# Side-chain replacements in a minibinder against a phage tail protein

The target is a phage tail protein from Chloroflexota, or possibly one domain of it. Its binding site is a patch of β-strands bordered by loops.

Target sequence: MARESDFLLGFAFTLETQGSLTGVFQEISGLGSENELVEQKIIQNGKEVIQKVPGRLKFTDVTLKAGITKNMEIWTWRKMVEEGKIATARKNATITALDRSGTPAAQWSFVNMWPSKVSGPQFQADANSFVMEEVTLTFENYKREL

Starting minibinder, 89 residues: SSNIESVVALAEQLFPEVEVEIIKEKKYKDYIIATLSFKHKDPKINRISRKGKIGGILKFKFPNRKFTNKDFQKSYREVRDVLEEWLNQ

The two are predicted to dock like this:
């Protein structure tokens, strides 16, 4: 049964940075958040106890896979990061999931996004006959818009 | 252009039975005229496009600017509508 191929064929993901289309991809993963746990020792009624409190809020990086265009804008963006130009590389961004009709089905906006990793055929080739391109994007915050 | 290549790539992703090729682009101040070739992978199914051009060759008008998501969606839908009409007739 070909359940997984049905999901991959049903959606495309467009990445827009600063109001311009920057890439189109077949897959997205990694949306989520968590808090780090901080343990504290406190004294209650003369006894030491361990208290867990929420620490720093963290967001899981987003991965966009299988770019379906010549995506020189992604590589240029990554180049800024490699050159240490992080303040310039931070961009507000929007990712839109498009269904088969080209209609937005989901949309997320991101604050101060930049590419922490980009993989192409020269860096990520494996034993399979297919080579996948990936972009890992870190950010400071996100919001579901649709 | 990379915007038009993105539209074509999405069309091929969502219509895997079709090959779409950019034959040429001509840039004007506010728009680009792109000549696209549509071929079915099964040669028995290939047919004349709705504009009557042999080999499924059609011209499309695209914005000559960096695409927003809305520009991309509209541009893709114009290609999609032609593909659907062609494949379902």
């Amino acid at each position: 049964m070909a359940r997984e191929s049905d999901f991959l064929l049903g959606f495309a993901f467009t990445l827009e940075t600063q109001g311009s289309l920057t890439g189109v991809f077949q897959e997205i993963s990694g949306l989520g958040s968590e808090n780090e746990l901080v343990e504290q020792k406190i004294i209650q009624n003369g006894k030491e106890v361990i208290q867990k409190v929420p620490g720093r809020l963290k967001f899981t990086d987003v991965t966009l896979k299988a770019g379906i265009t010549k995506n020189m804008e992604i590589w240029t963006w990554r180049k800024m990061v490699e050159e240490g130009k992080i303040a310039t590389a931070r961009k507000n961004a929007t990712i839109t999931a498009l269904d088969r009709s080209g209609t937005p089905a989901a949309q997320w906006s991101f604050v101060n996004m930049w590419p922490s990793k980009v993989s192409g055929p020269q860096f990520q080739a494996d034993a399979n006959s297919f080579v996948m391109e990936e972009v890992t994007l870190t950010f400071e915050n996100y919001k579901r818009e649709l | 252009s990379s915007n038009i290549e993105s539209v074509v790539a999405l069309a091929e992703q969502l219509f895997p039975e079709v090959e779409v090729e950019i034959i040429k682009e001509k840039k004007y101040k506010d728009y680009i005229i792109a000549t696209l070739s549509f071929k079915h992978k099964d040669p028995k199914i290939n047919r004349i496009s709705r504009k009557g051009k042999i080999g499924g060759i059609l011209k499309f008008k695209f914005p000559n600017r960096k695409f927003t998501n809305k520009d991309f969606q509209k541009s893709y839908r114009e290609v999609r509508d032609v593909l659907e009409e062609w494949l379902n007739q």

On the target, the strands presented nonpolar A12, L21, V24 and L98 alongside polar T14, E16, Q26 and T96, flanked by the loop carrying I68 and the loop from D99 to P104. The binder met this surface with helix 1, helix 3 and the loop preceding helix 3.

The structures are predictions, and every binding outcome was computed from them rather than measured. Each trial was made from, and compared with, the best design so far, called the working design.

## Trial 1: E5H/F67R

E5H/F67R left predicted binding essentially unchanged, and the start remained the working design. Binder F67 had both rested against target L21 and shared a main-chain hydrogen bond with it. Arginine lost the packing but kept the bond, which needs no particular side chain. In helix 1, histidine gave up only a glancing contact with target K70.

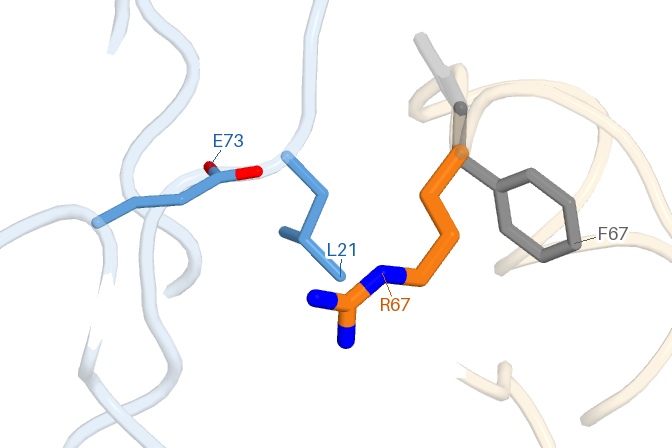
F67R beside target L21 and E73, with the old side chain gray, the new one orange and target residues blue. In every panel, a dashed line is a polar contact in that particular model; the discussion ignores those that don't recur across predictions.

## Trial 2: Y76Q/R77P

The Y76Q/R77P variant ranked lower. Both original helix 3 residues had lain against target G102, with binder R77 hydrogen-bonding to its backbone. The variant could not be placed reliably, so its contacts are unknown. Proline lacks the amide hydrogen a helix needs and may have distorted this one, though losing the tyrosine ring could also have mattered.

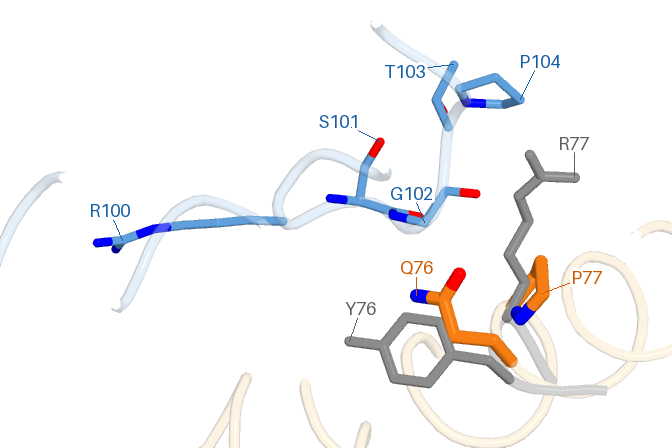
Y76Q/R77P laid onto the working design's pose, beside the target loop from R100 to P104.

## Trial 3: Q13Y/F15Y

With Q13Y/F15Y, the binder was predicted to bind far more tightly, and this became the working design. In helix 1, Q13 had hydrogen-bonded to target Q26. Tyrosine lay against target A12, Q26 and I68 and bonded to the backbone of F11. In the following binder loop, Y15 settled against target R100, where phenylalanine had made no lasting contact. Tyrosine's combination of a broad ring and a hydroxyl plausibly suited this partly polar surface, but neither replacement was tested alone.

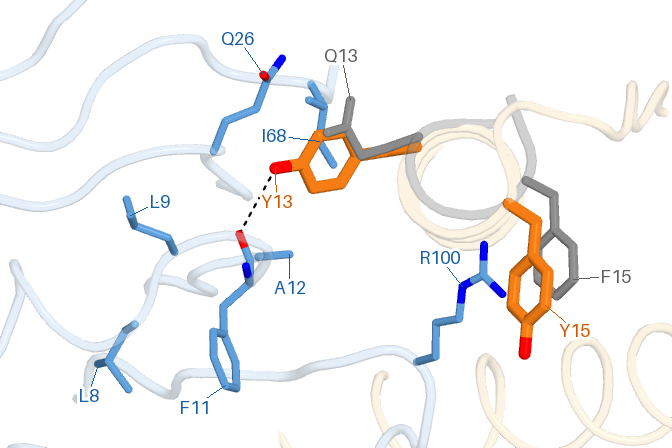
Q13Y/F15Y with target F11, A12, Q26, I68 and R100.

## Trial 4: L14D/T68F

Predicted binding was greatly reduced by L14D/T68F. Binder L14 had nestled against target D99 and R100, whereas aspartate only grazed G10 and R100, and neighbouring binder Y13 lost its hydrogen bond. A short carboxylate near the target's acidic D99 was probably a poor substitute for nonpolar bulk. Binder loop residue F68 gained contact with target G19, to unknown effect.

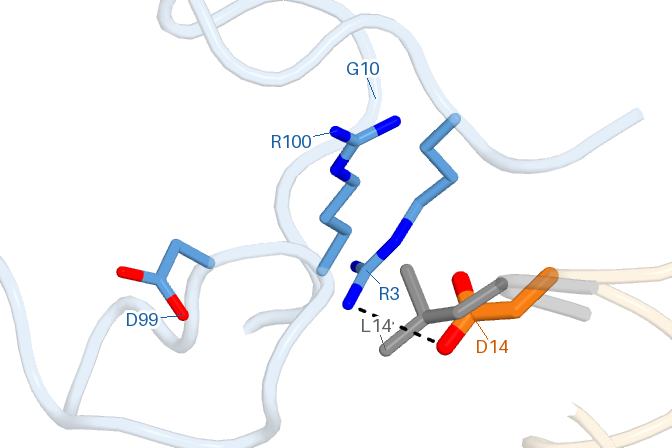
L14D near target G10, D99 and R100.

## Trial 5: T68S/Y76I

T68S/Y76I was predicted to weaken binding. Serine skimmed the target much as threonine had, which points to helix 3 as the likelier cause. There, binder Y76 had covered target R100 and G102 and hydrogen-bonded to the R100 backbone. Isoleucine, shorter and without a hydroxyl, scarcely reached G102.

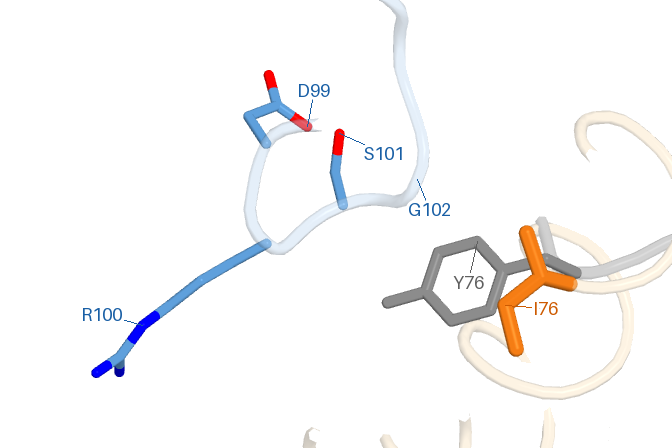
Y76I facing target D99, R100, S101 and G102.

## Trial 6: S6T/Q73I

S6T/Q73I ranked higher and was carried forward. In helix 1, serine had touched target T69, while threonine met V24 and hydrogen-bonded to the K70 backbone. Binder S2 also came against target K70 and N71. In helix 3, isoleucine kept glutamine's contact with target L98 but let go of P104. Both replacements put more nonpolar surface beside nonpolar target residues, so either could have supplied the gain.

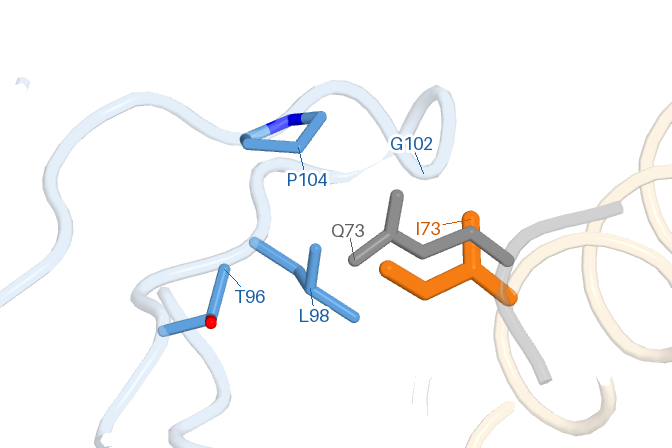
Q73I with target T96, L98, G102 and P104.

## Trial 7: N69D/R77Y

The N69D/R77Y variant was predicted to bind far more weakly. In helix 3, N69 had hydrogen-bonded to target T14 and T96, and R77 to the target's G102 backbone. No dependable arrangement emerged for the variant, so any explanation is tentative. Aspartate may have been repelled by target E16, and tyrosine may have failed to replace arginine's bond.

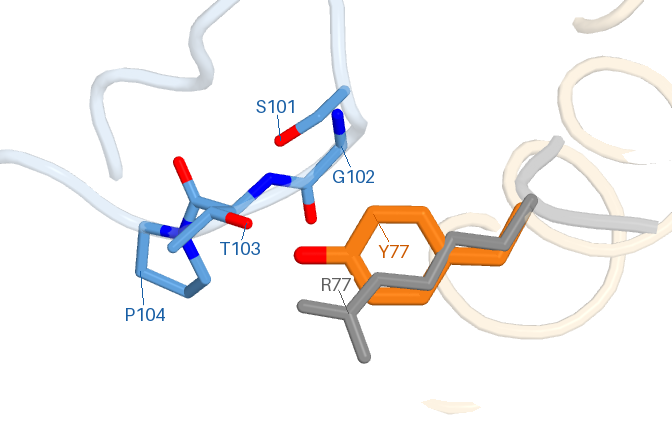
R77Y superimposed on the working design's pose, near target S101, G102, T103 and P104.

## Trial 8: L10F/F72W

L10F/F72W ranked much lower. Each larger side chain actually touched more of the target, F10 in helix 1 adding target A12 and V24, and W72 in helix 3 adding target L98. However, binder Y13 lost its hold on target F11 and A12, and binder F67 its packing against target L21. The extra bulk may have kept the neighbours from seating properly.

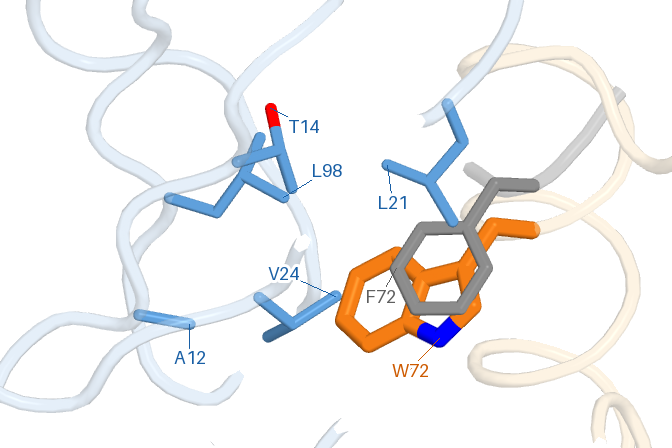
F72W over target A12, T14, L21, V24 and L98.

## Trial 9: L10I/L14I

Predicted binding was sharply reduced with L10I/L14I. In helix 1, I10 kept target I68 and added V24, while I14 stayed against target R100 but lost leucine's main-chain hydrogen bond to it. The salt bridge from binder E17 to target R100 also disappeared. Isoleucine branches closer to the backbone and may have shifted the helix, although these contacts hardly explain so large a drop.

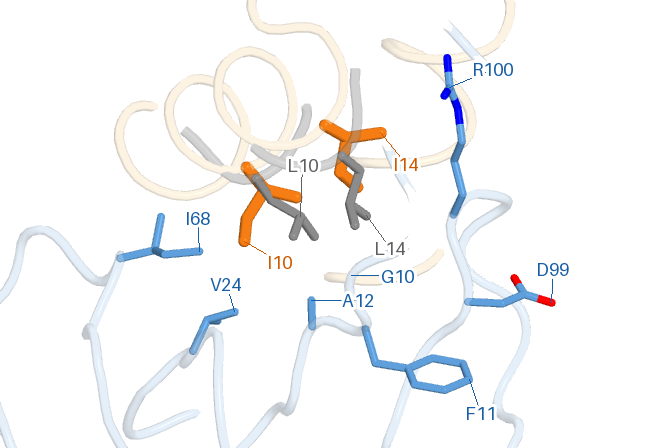
L10I/L14I among target A12, V24, I68, D99 and R100.

## Trial 10: F72L/I73L

F72L/I73L ranked about level with the working design and was not kept. At binder position 72, leucine retained target L21 but lost the ring's contacts with T14 and V24. Next door, binder L73 reached target P104 as well as L98, and binder K66 gained a hydrogen bond to the target's L21 backbone. Gains and losses may have cancelled.

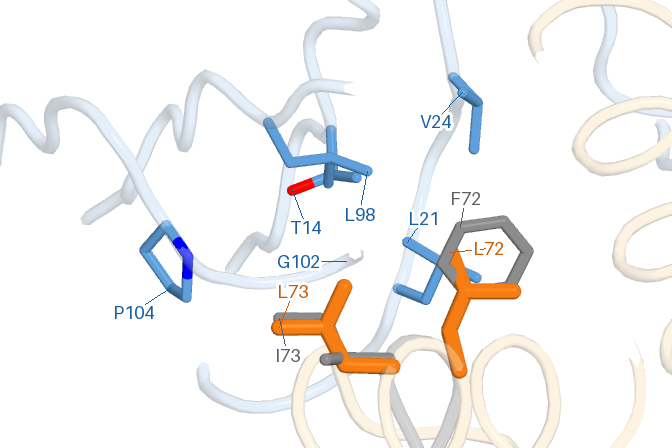
F72L/I73L with target T14, L21, V24, L98 and P104.

## Trial 11: S2K/N69L

S2K/N69L made no clear difference to predicted binding, so the working design stood. Lysine touched target K70 and N71 as serine had. Binder L69 exchanged asparagine's hydrogen bonds to target T14 and T96 for packing, while its main chain still bonded to target E16. Threonines offer a methyl as well as a hydroxyl, which may explain why either partner served.

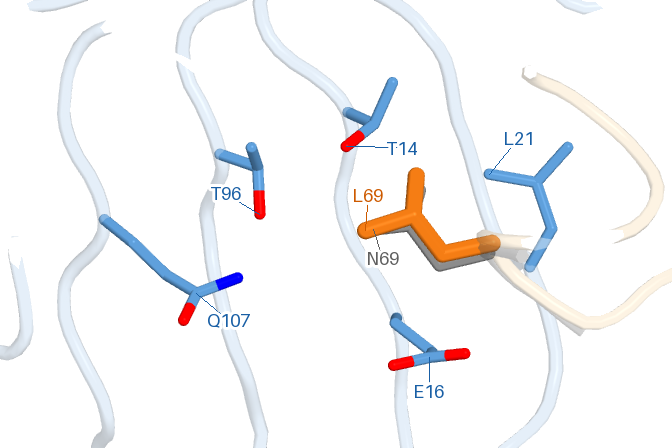
N69L beside target T14, E16 and T96.

## Trial 12: T6I/N69L

T6I/N69L was predicted to bind more weakly. Binder L69 made the same contacts as in trial 11, where it appeared tolerated, so suspicion falls on T6I. Isoleucine lay against target V24 and T69 but lost threonine's hydrogen bond to the K70 backbone, and binder S2 and E5 lost touch with that loop. A small hydroxyl side chain probably helped seat this end of helix 1.

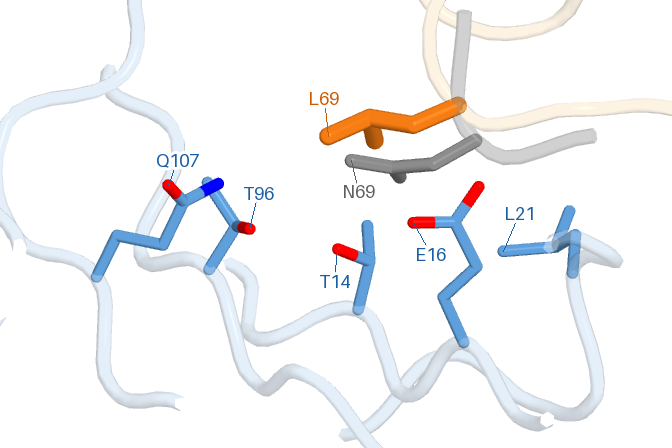
N69L amid target T14, E16, L21, T96 and Q107.

## Trial 13: S2L/T6D

The S2L/T6D pair ranked far lower. Leucine did not maintain serine's contacts with target K70 and N71. Aspartate touched target T69 but gave up threonine's packing against V24 and its bond to K70, and binder L10 came away from target I68. A charge beside this nonpolar patch was probably costly, though S2L may have contributed.

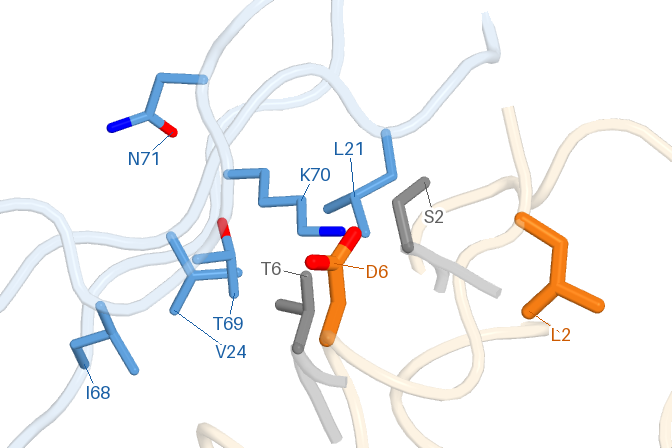
S2L/T6D near target V24, I68, T69, K70 and N71.

## Trial 14: N3D/L14F

Predicted binding was improved by N3D/L14F, which became the working design. Binder L14 had engaged only target R100, whereas phenylalanine spread across F11, A12, D99 and R100. Binder D3 merely brushed target L21, where asparagine had made no stable contact. The ring bridging strand and loop is therefore the likelier cause, although it was not tested separately.

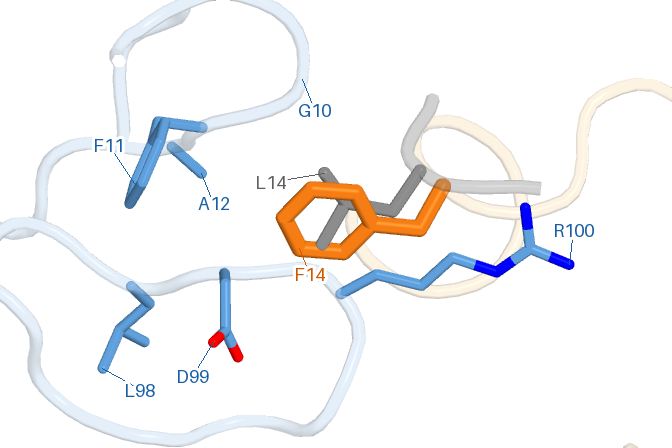
L14F with target F11, A12, D99 and R100.

## Trial 15: Y13W/K66Y

Y13W/K66Y was predicted to weaken binding severely. Tryptophan kept target Q26 but lost tyrosine's contact with A12 and its bond to the F11 backbone. In the binder loop, K66 had leaned on target S20, bonded to the L21 backbone and formed a salt bridge with E73, while uncharged tyrosine only grazed S20 and E73. Either loss of polar pairing could account for the drop.

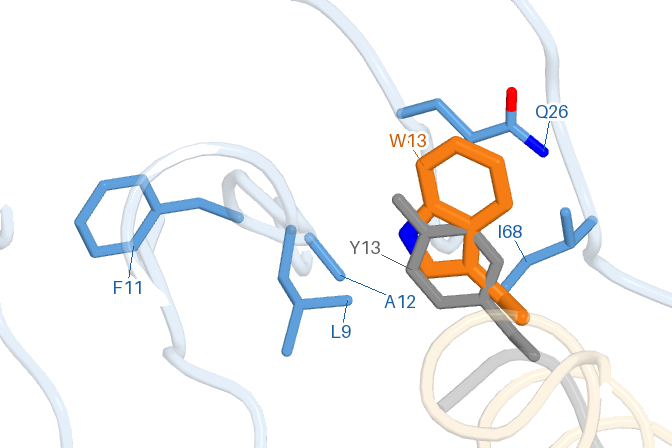
Y13W beside target F11, A12, Q26 and I68.

## Trial 16: N69T/E84Y

With N69T/E84Y, predicted binding was about the same, and neither replacement was retained. Binder T69 lost asparagine's bonds to target T14 and T96, but kept the main-chain bond to E16 and also reached it with its hydroxyl, perhaps in compensation. Farther along helix 3, E84 had only skimmed target R100, and tyrosine found no steady partner.

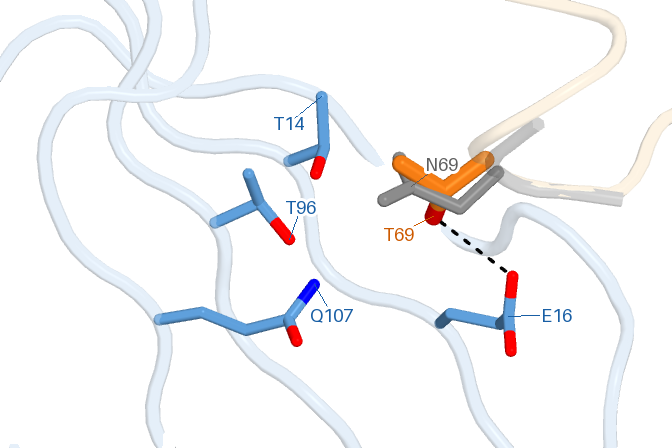
N69T with target T14, E16, T96 and Q107.

## Trial 17: F72M/I73L

F72M/I73L ranked lower. Methionine kept target T14 and L21 but lost phenylalanine's contact with V24, while binder L73 again spanned target L98 and P104. A flexible chain may have filled this site less well than a ring. Losing V24 cannot be the whole explanation, since binder L72 also lost it in trial 10, on an earlier working design, without a net penalty.

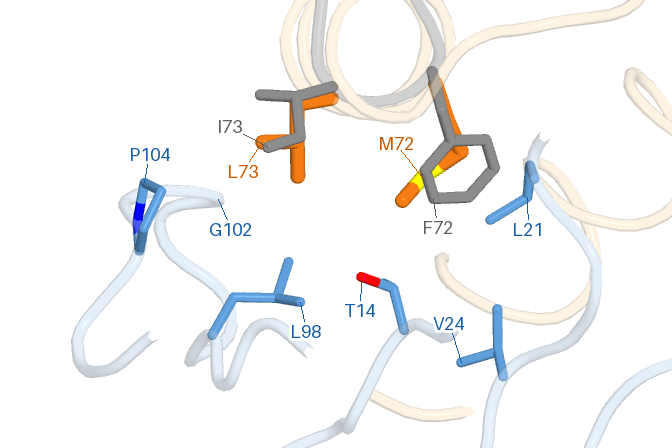
F72M/I73L over target T14, L21, V24, L98 and P104.

## Trial 18: F14W/Y15W

F14W/Y15W left the ranking virtually unchanged and was not adopted. Binder W14 extended phenylalanine's footprint to target L9 and L98 and hydrogen-bonded to the G10 backbone. Binder W15 stayed against target R100 but lost tyrosine's hydrogen bond, and helix 1 lost packing against target I68. The larger ring at position 14 seemed to fit, with its gains perhaps offset nearby.

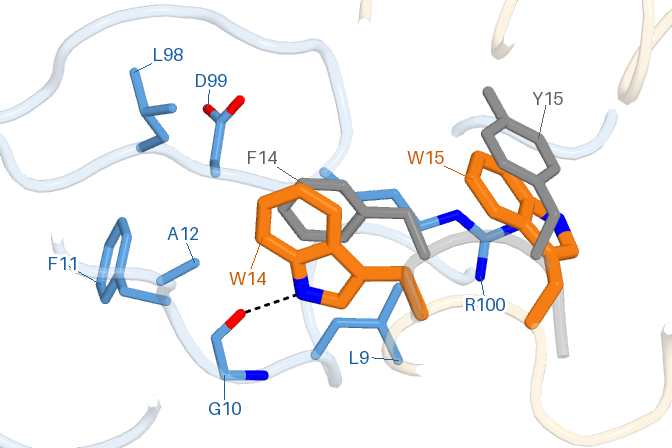
F14W/Y15W among target L9, G10, F11, A12, L98, D99 and R100.

## What the predictions favor

The best design came from trial 14. It carried N3D/S6T/Q13Y/L14F/F15Y/Q73I and ranked far higher than the start.

Final sequence: SSDIETVVALAEYFYPEVEVEIIKEKKYKDYIIATLSFKHKDPKINRISRKGKIGGILKFKFPNRKFTNKDFIKSYREVRDVLEEWLNQ

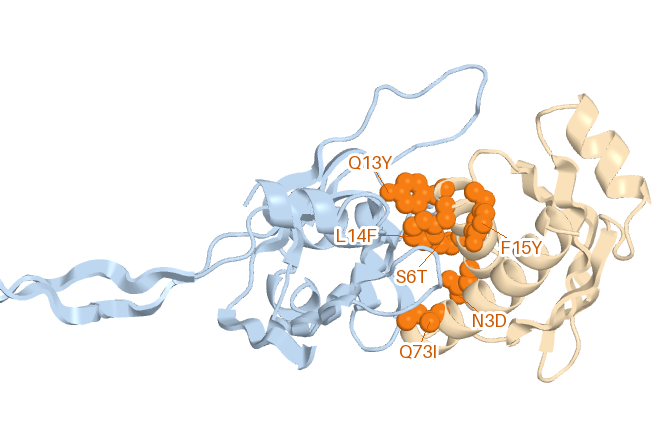
The final complex, with the target pale blue, the binder pale orange and side chains that differ from the start as orange spheres.

Because replacements came in pairs, preferences at single positions remain inferences. The predictions favor an aromatic cluster around the end of binder helix 1: tyrosine at 13 to reach the target's F11 backbone, phenylalanine or tryptophan at 14 between target A12 and R100, and a ring such as tyrosine at 15 against R100. Earlier in that helix, they favor threonine at 6, offering a methyl to target V24 and a hydroxyl to the adjacent loop, and leucine at 10 against target I68.

Across the rest of the interface, they favor binder K66 paired with target E73, and nonpolar side chains such as binder F72 and I73 over target L21, V24 and L98. Binder Y76, R77 and R80 lined the target loop from R100 to G102. Binder position 69 accepted neutral asparagine, leucine or threonine, and position 67 seemed to work mainly through its backbone.

The predictions argue against aspartate at binder positions 6, 14 and 69, isoleucine at 6, 10, 14 and 76, and proline within helix 3. They also disfavor enlarging 10 and 72 together, or trading the polar contacts of 13 and 66 for bigger rings. Added bulk tended to fare best where the neighbouring hydrogen bonds and packing survived.